Fitting a nanobody to a Streptomyces acyl carrier protein

A tyrosine sat at one edge of this site on a Streptomyces acyl carrier protein, offering a ring to lean on and a hydroxyl for hydrogen bonding. Nearby ran a helix bearing leucines and charged side chains. All structures and binding effects described here were computed, and none was measured.

Target sequence: MPTDTEPAMPTDSGVPTDAEPVDSRSMAVDCGSMAVDVARIVADLLDVDQAGLTPATLLADIEGWDSVNQLRLLLHLERDLSAPLDYDRFLSAASLADLVLLARHTAAGTA

Starting nanobody: DVQLVESGGGLVQPGGSLRLSCAASESTFSRFSMAWYRQGPGEQRELVAVITSGGKTNYADSVKGRFTISRDNAKNMVYLLMSNLRPEDTAVYYCNRSSTGPWGQGTQVTVSS

Computed backbone of the complex, before any changes:
């Protein structure tokens, strides 16, 4: 008979590098002993439902997004990643995917 | 242990100036963005200014053109120069290296004639 289809998380924090596209199940970034979940951080900061956030979500479309909350997000991400973010790339981020890619780059420890 | 100590607050007349200081004991201070927040009477704490590890700055609209954030990484210090102060700037001011606590005692700024 056909193989069992299991929607388990075989591709969660184990997904290799920041070179890959972002999908809705991989917005967490592995950072040493814990994962940095970019969508959860954004949802918590803006007090919105994380379930409604996808990689394609534009930051400017999220309720409560403004320049002040953008700066709060910078501070929160740097704390959780334990590393400075590239400021120009951070300001240029338009979508959650952009933030995830930036966070992956930062967590990879390149400088 | 890590400490963030705010100082420089006081009573000042409208139009006056103050310079706030934030001293951090952490050796990695220069690697992180730092921020000033304030909390007025009966209000939530709000972000005032941010300075990145590389020295880029940004400000809340209510203080642009009047406040200047700066840092001295060799001394682990962050400053907030406040000019042309208004009564609505009255608050306890806090510094933080990120968006998390613990928060210090803060420094009270009171703008009143």
């Amino acid at each position: 008979m056909p193989t069992d289809t299991e929607p388990a998380m075989p591709t969660d924090s184990g997904v290799p590098t920041d070179a890959e596209p972002v999908d809705s199940r991989s917005m967490a970034v592995d950072c040493g002993s814990m994962a940095v979940d970019v969508a959860r951080i954004v949802a918590d900061l803006l007090d919105v439902d994380q379930a409604g956030l996808t990689p394609a979500t534009l930051l400017a479309d999220i309720e409560g997004w403004d320049s002040v909350n953008q700066l709060r997000l910078l501070l929160h991400l740097e704390r959780d990643l334990s590393a400075p973010l590239d400021y120009d790339r951070f300001l240029s981020a338009a979508s959650l995917a952009d933030l995830v890619l930036l966070a992956r780059h930062t967590a990879a420890g390149t400088a | 242990d890590v400490q963030l100590v705010e100082s420089g607050g006081g009573l000042v007349q409208p139009g006056g100036s103050l310079r706030l200081s934030c001293a951090a004991s952490e050796s990695t201070f220069s690697r992180f963005s730092m921020a000033w927040y304030r909390q007025g009477p009966g209000e939530q704490r709000e972000l005032v200014a941010v300075i990145t590890s590389g020295g880029k700055t940004n400000y809340a609209d209510s203080v642009k053109g009047r406040f200047t954030i700066s840092r001295d990484n060799a001394k682990n210090m962050v400053y907030l120069l406040m000019s042309n102060l208004r009564p609505e700037d009255t608050a306890v001011y806090y510094c933080n290296r990120s968006s998390t606590g613990p928060w210090g005692q803060g420094t009270q700024v009171t703008v009143s004639s």

Numbering is sequential along each chain, with no antibody scheme. A script chose the substitutions, applying them to the best design so far, the parent sequence. Substituted residues always belong to the nanobody, and the residues they touch to the target.

The first design combined p.Phe32Lys, p.Ser33Thr and p.Thr52Val. Phe32 had rested on target Ser82, Ser33 had hydrogen-bonded to Glu78, and Thr52 had met Tyr87. It was predicted to bind more weakly. Val52 kept its contact, but Lys32 only grazed Ser82 and Thr33 lost the backbone bond to Glu78, either of which may have mattered.

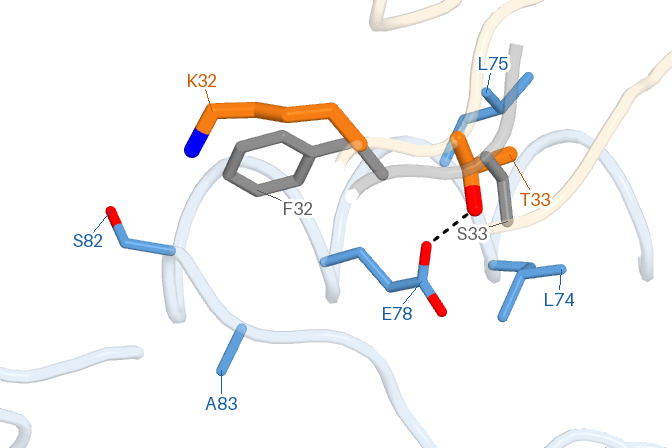
p.Ser33Thr and p.Phe32Lys near target Glu78 and Ser82, with old side chains gray, new ones orange and target residues blue. Here and below, any dashes link polar atoms that lie close in one sampled model; the text goes by what most predictions agree on, which may be fewer bonds.

Next, p.Ser33Ala removed the hydroxyl bonded to Glu78, while p.Ser99Gly trimmed a CDR3 residue brushing Arg72, Leu75 and His76. The pair was expected to reduce affinity. Ala33 held Glu78 through its backbone alone and Gly99 made no lasting contact, suggesting that at least one serine had been useful.

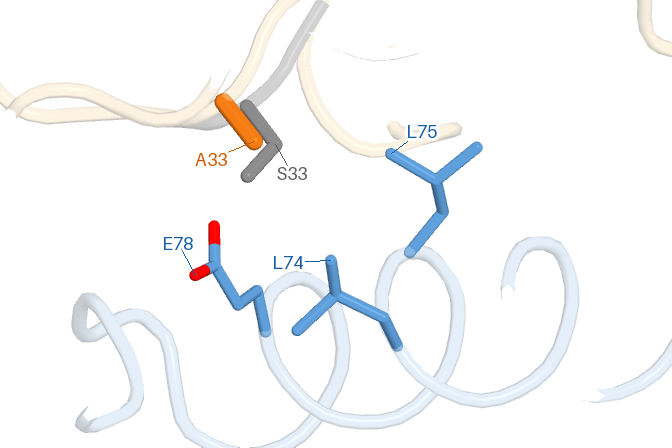
p.Ser33Ala beside target Leu74, Leu75 and Glu78.

Another design joined p.Ser33Ala to p.Ser53Asn, at the fringe of target Pro84, and p.Asn58Val, where asparagine had touched Leu71 and hydrogen-bonded to Tyr87. This was a poorer predicted binder. Asn53 settled against Pro84 and Val58 against Leu71 and Tyr87, apparently too little to offset the missing hydrogen bonds.

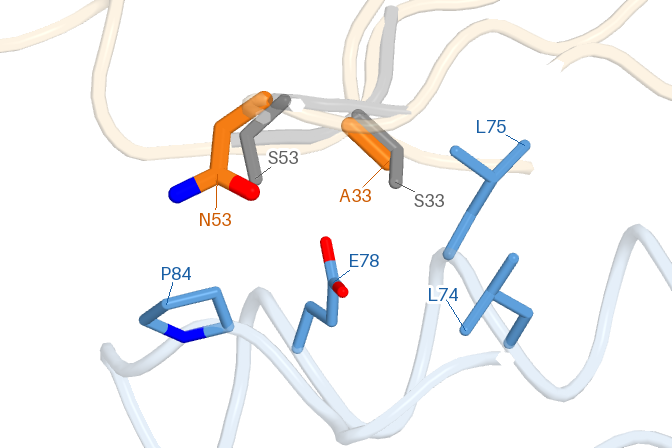
p.Ser33Ala and p.Ser53Asn with target Glu78 and Pro84.

In CDR2, p.Val50Phe enlarged a residue touching Leu71, and p.Lys56Ala shortened one that lay along Tyr87 and formed a salt bridge with Asp88. By the model, binding became less likely. Phe50 reached Leu74, Leu75 and Tyr87 too, but the salt bridge vanished and nanobody Ala35 and Leu47 lost contacts. The ring may have pushed its neighbors away.

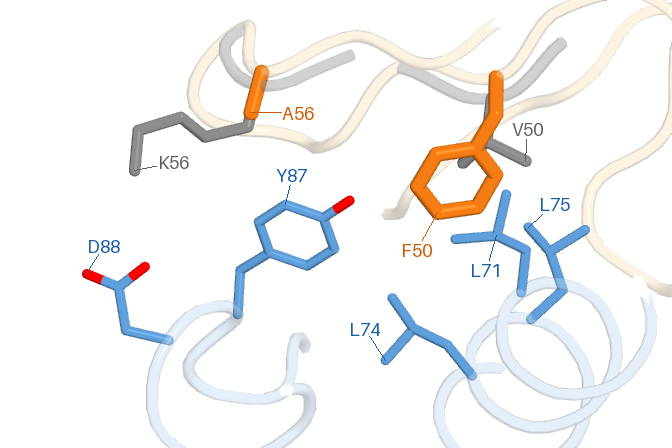
p.Val50Phe and p.Lys56Ala among target Leu71, Leu75, Tyr87 and Asp88.

Then came p.Ser53Thr, near Pro84, with p.Ser98Arg and p.Thr100Asp, whose original residues both engaged Arg79. Predicted binding was far weaker, and the model could not place the nanobody reliably. One arginine facing another was a plausible cause, though untested alone.

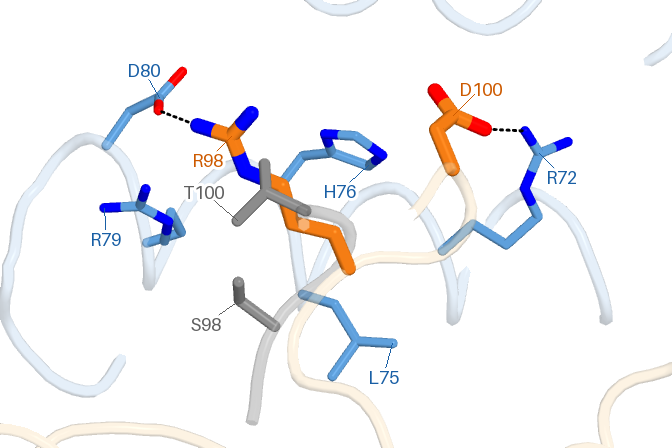
p.Ser98Arg and p.Thr100Asp near target His76, Arg79 and Asp80.

The substitutions p.Val50Ala, p.Lys56Tyr and p.Ser99Thr altered the contact with Leu71, the grip on Tyr87 and Asp88, and a light touch near Arg72. Together they were expected to reduce affinity. Thr99 met Arg72 and hydrogen-bonded to His76, but Tyr56 found no stable partner and nanobody Asn58 lost its bond to Tyr87. The CDR2 losses probably outweighed the gain.

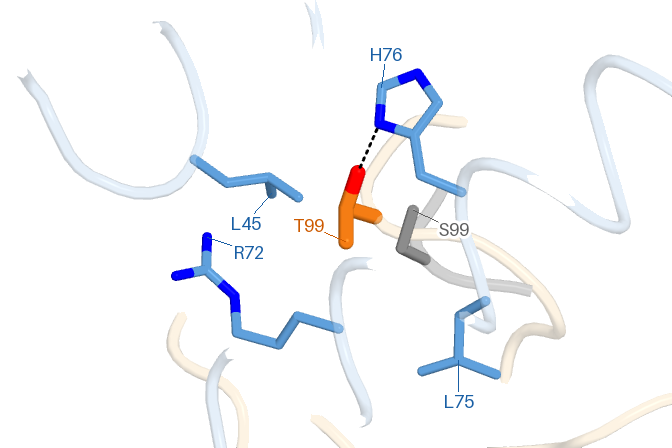
p.Ser99Thr near target Arg72, Leu75 and His76.

A further design carried p.Ser33Pro, p.Val50Phe and p.Thr57Met, at positions that had bonded to Glu78, touched Leu71 and skimmed Tyr87. It was much less likely to bind, by the model, and had no trustworthy pose. Proline has neither a hydroxyl nor a backbone NH to offer Glu78, which may have compounded crowding by Phe50.

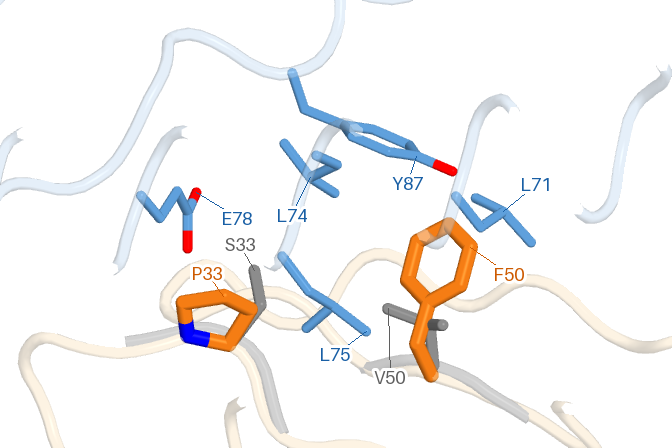
p.Val50Phe and p.Ser33Pro near target Leu71 and Glu78, overlaid on the parent's pose.

With p.Asn58Pro and p.Ser98Gly, the nanobody changed its hydrogen-bond partner for Tyr87 and a residue lying against Arg79. This design was predicted to bind more tightly and became the parent sequence. Pro58 nestled against Leu71 and Tyr87, nanobody Val50 gained Leu75, and Gly98 only brushed Leu75 and Arg79. A rigid, nonpolar ring may have suited that greasy patch.

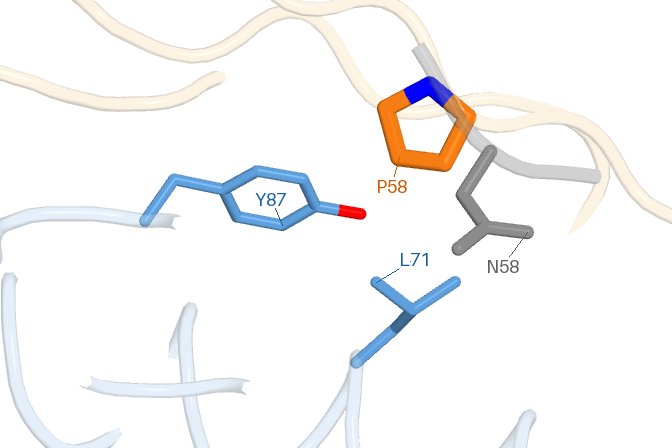
p.Asn58Pro beside target Leu71 and Tyr87.

On this background came p.Arg31Phe, p.Ser33Asp and p.Arg97Tyr. Arg31 had grazed Ser82 and Pro84, Ser33 had held Glu78, and Arg97 had sat near the like-charged Arg79. Expected affinity hardly moved, so the parent stayed. Tyr97 hydrogen-bonded to Arg79, while Asp33 put negative charge beside Glu78, perhaps trading one repulsion for another.

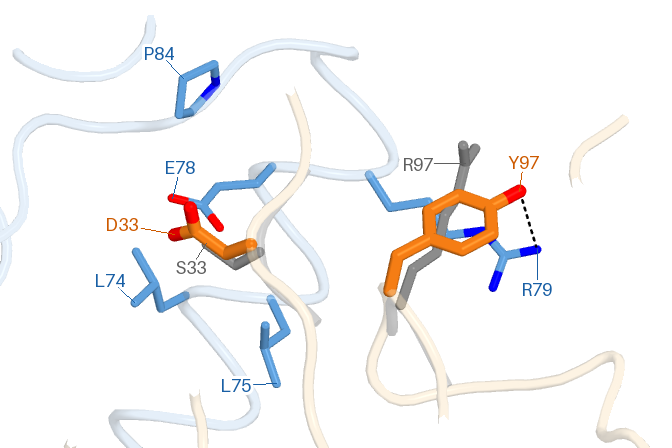
p.Ser33Asp and p.Arg97Tyr with target Glu78 and Arg79.

Alone, p.Ala35Leu enlarged a small residue set against Leu75. The result was a far poorer predicted binder, with no dependable placement. Most likely there was no room for leucine.

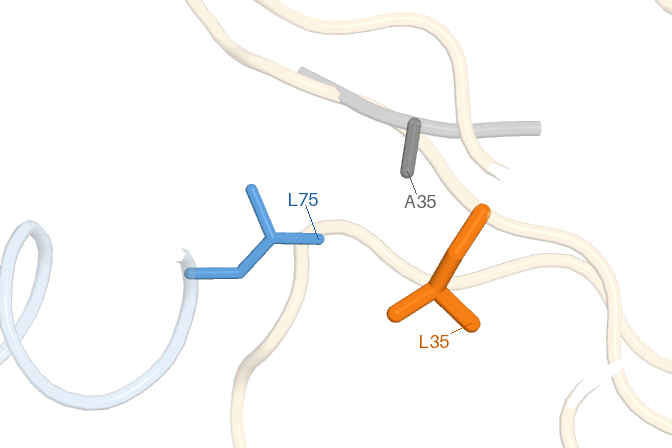
p.Ala35Leu facing target Leu75.

The trio p.Thr52Leu, p.Asn96Tyr and p.Gly98Leu added bulk where threonine had touched Tyr87 and the other two had skimmed Arg79. Modelled affinity fell sharply, and the pose became uncertain. Crowding seemed likely, but could not be pinned on one position.

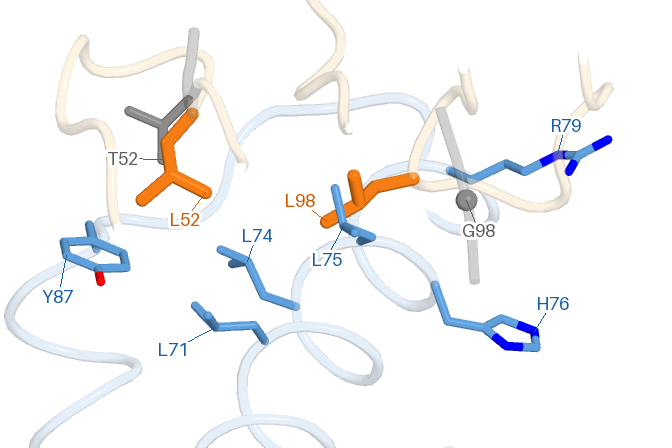
p.Thr52Leu and p.Gly98Leu near target Tyr87 and Arg79, overlaid on the parent's pose.

Next, p.Thr52Val returned by itself, swapping a hydroxyl for a methyl beside Tyr87. It was expected to enhance affinity and was carried forward. Val52 kept the contact, probably suiting the aromatic ring better at nearly the same size. Elsewhere, nanobody Asp1 gained a salt bridge to Arg79 and Pro58 slipped off Tyr87.

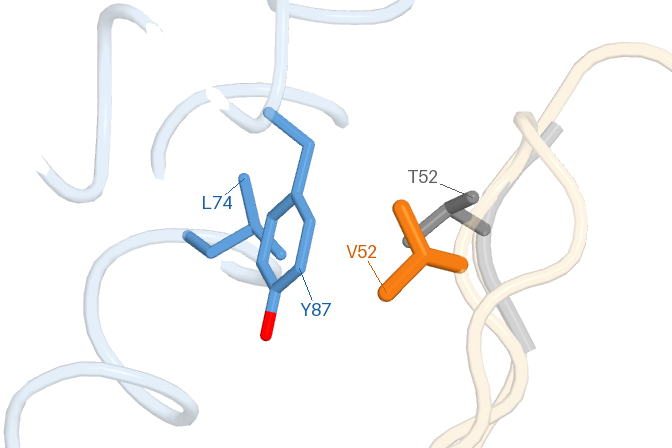
p.Thr52Val beside target Leu74 and Tyr87.

The following design brought p.Gly54Gln, p.Lys56Gln and p.Ser99Glu. Gly54 had lacked a steady partner, Lys56 had engaged Tyr87 and Asp88, and Ser99 by now touched Arg72 and hydrogen-bonded to His76. The model rated it more likely to bind, making it the parent sequence. Gln54 bonded to the Tyr87 backbone, Gln56 stayed on Tyr87, and Glu99 kept the His76 bond while forming a salt bridge with Arg72. Nanobody Gly98 also gained a backbone bond to Arg79. Together these apparently outweighed the losses, which included the salt bridges of Lys56 and Asp1.

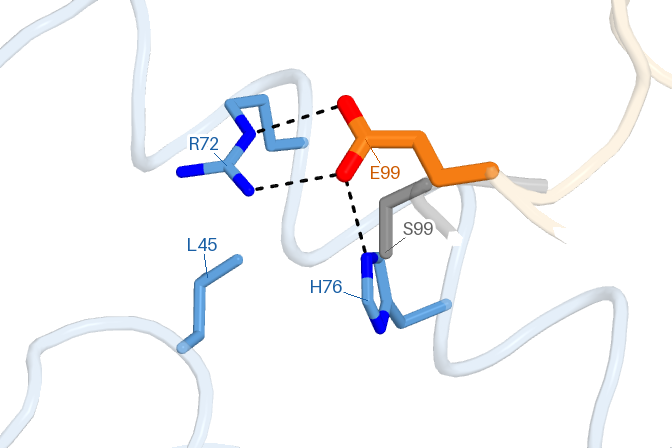
p.Ser99Glu with target Leu45, Arg72 and His76.

The reversion p.Gly98Ser restored a side chain where the backbone had bonded to Arg79. Predicted binding was about the same, and glycine stayed. Ser98 touched Leu75 and Arg79, while nanobody Thr100 and Gly101 took over the hydrogen bonding. This hinted that Pro58 had supplied the earlier gain, although the background now differed.

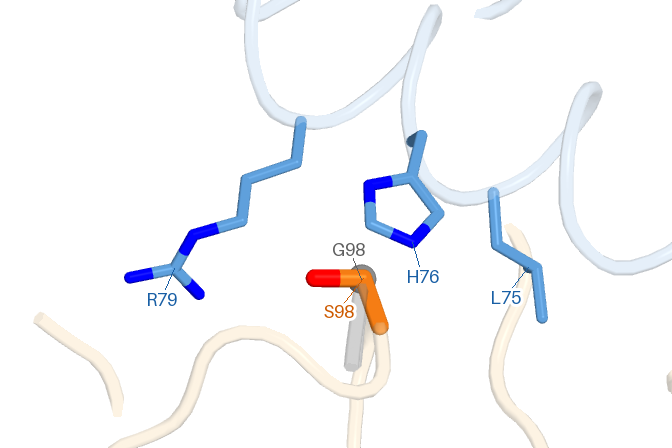
p.Gly98Ser near target Leu75, His76 and Arg79.

In CDR1, p.Arg31Gln removed a charge that hovered by Ser82, Ala83 and Pro84. Expected affinity was essentially unchanged, and the parent was kept. Gln31 merely brushed Pro84, consistent with a peripheral position.

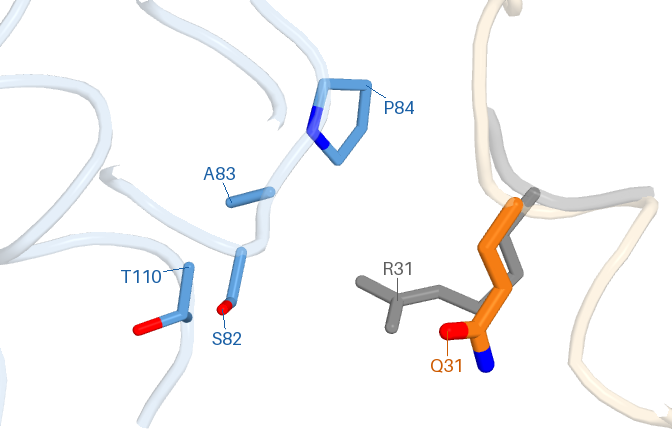
p.Arg31Gln near target Ser82, Ala83 and Pro84.

With p.Val52Phe, a ring replaced the valine lying against Leu74 and Tyr87. The design was predicted to bind more weakly. Phe52 added Leu71 and Leu75, but nanobody Val50 lost Leu71 and Ser33 lost its backbone bond to Glu78. The extra bulk seemed to displace useful contacts.

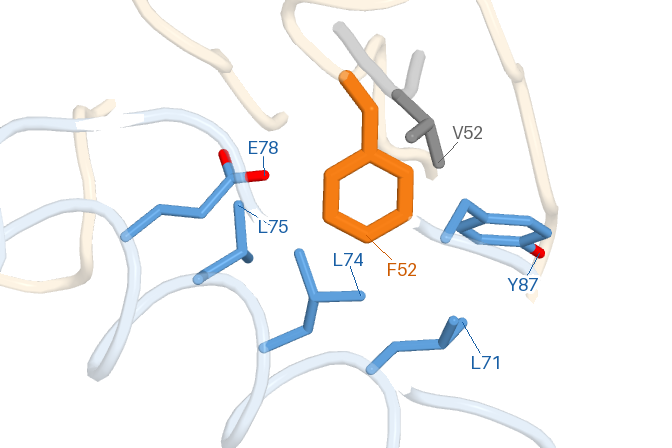
p.Val52Phe among target Leu71, Leu74, Leu75, Glu78 and Tyr87.

The substitutions p.Gln56Trp, p.Gly98Glu and p.Thr100Tyr replaced one residue touching Tyr87 and two engaging Arg79. They made a much poorer predicted binder. Trp56 still met Tyr87 and Tyr100 reached His76 as well as Arg79, while Glu98 touched Arg79 without a salt bridge or the former backbone bond. The contacts did not explain so large a drop.

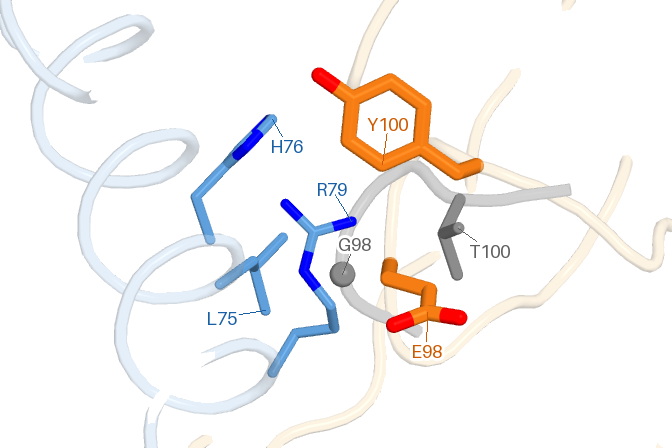
p.Gly98Glu and p.Thr100Tyr near target Leu75, His76 and Arg79.

The best design overall carried p.Thr52Val, p.Gly54Gln, p.Lys56Gln, p.Asn58Pro, p.Ser98Gly and p.Ser99Glu. It was predicted to bind far more tightly than the start, with a confidently modelled interface.

Final nanobody: DVQLVESGGGLVQPGGSLRLSCAASESTFSRFSMAWYRQGPGEQRELVAVIVSQGQTPYADSVKGRFTISRDNAKNMVYLLMSNLRPEDTAVYYCNRGETGPWGQGTQVTVSS

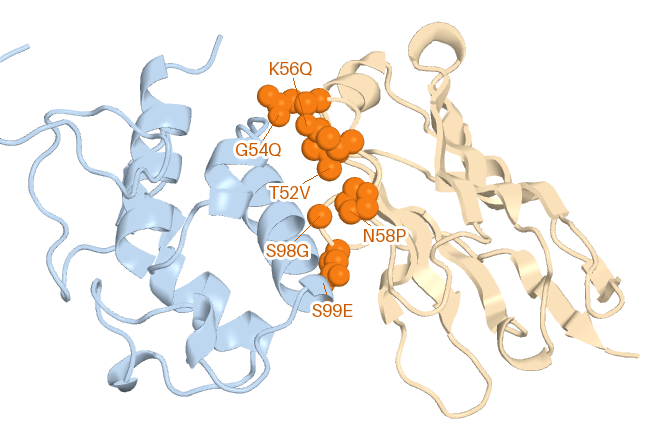
The final complex, target pale blue and nanobody pale orange, with side chains that differ from the start as orange spheres.

The predictions favored modest nonpolar side chains, nanobody Leu47, Val50, Val52 and Pro58, over target Val68, Leu71, Leu74, Leu75 and Tyr87, with Phe32 against Ser82 and Ala83. Around these they favored matched polar partners: Ser33 for target Glu78, Gln54 and Gln56 at Tyr87, Glu99 for Arg72 and His76, and glycine or serine at 98 with Thr100 beside Arg79. Several of these preferences rested on grouped substitutions. The clearest thing to avoid was bulk at nanobody positions 35 and 52, and probably at 50 and 98, since touching more of this target often came with weaker predicted binding.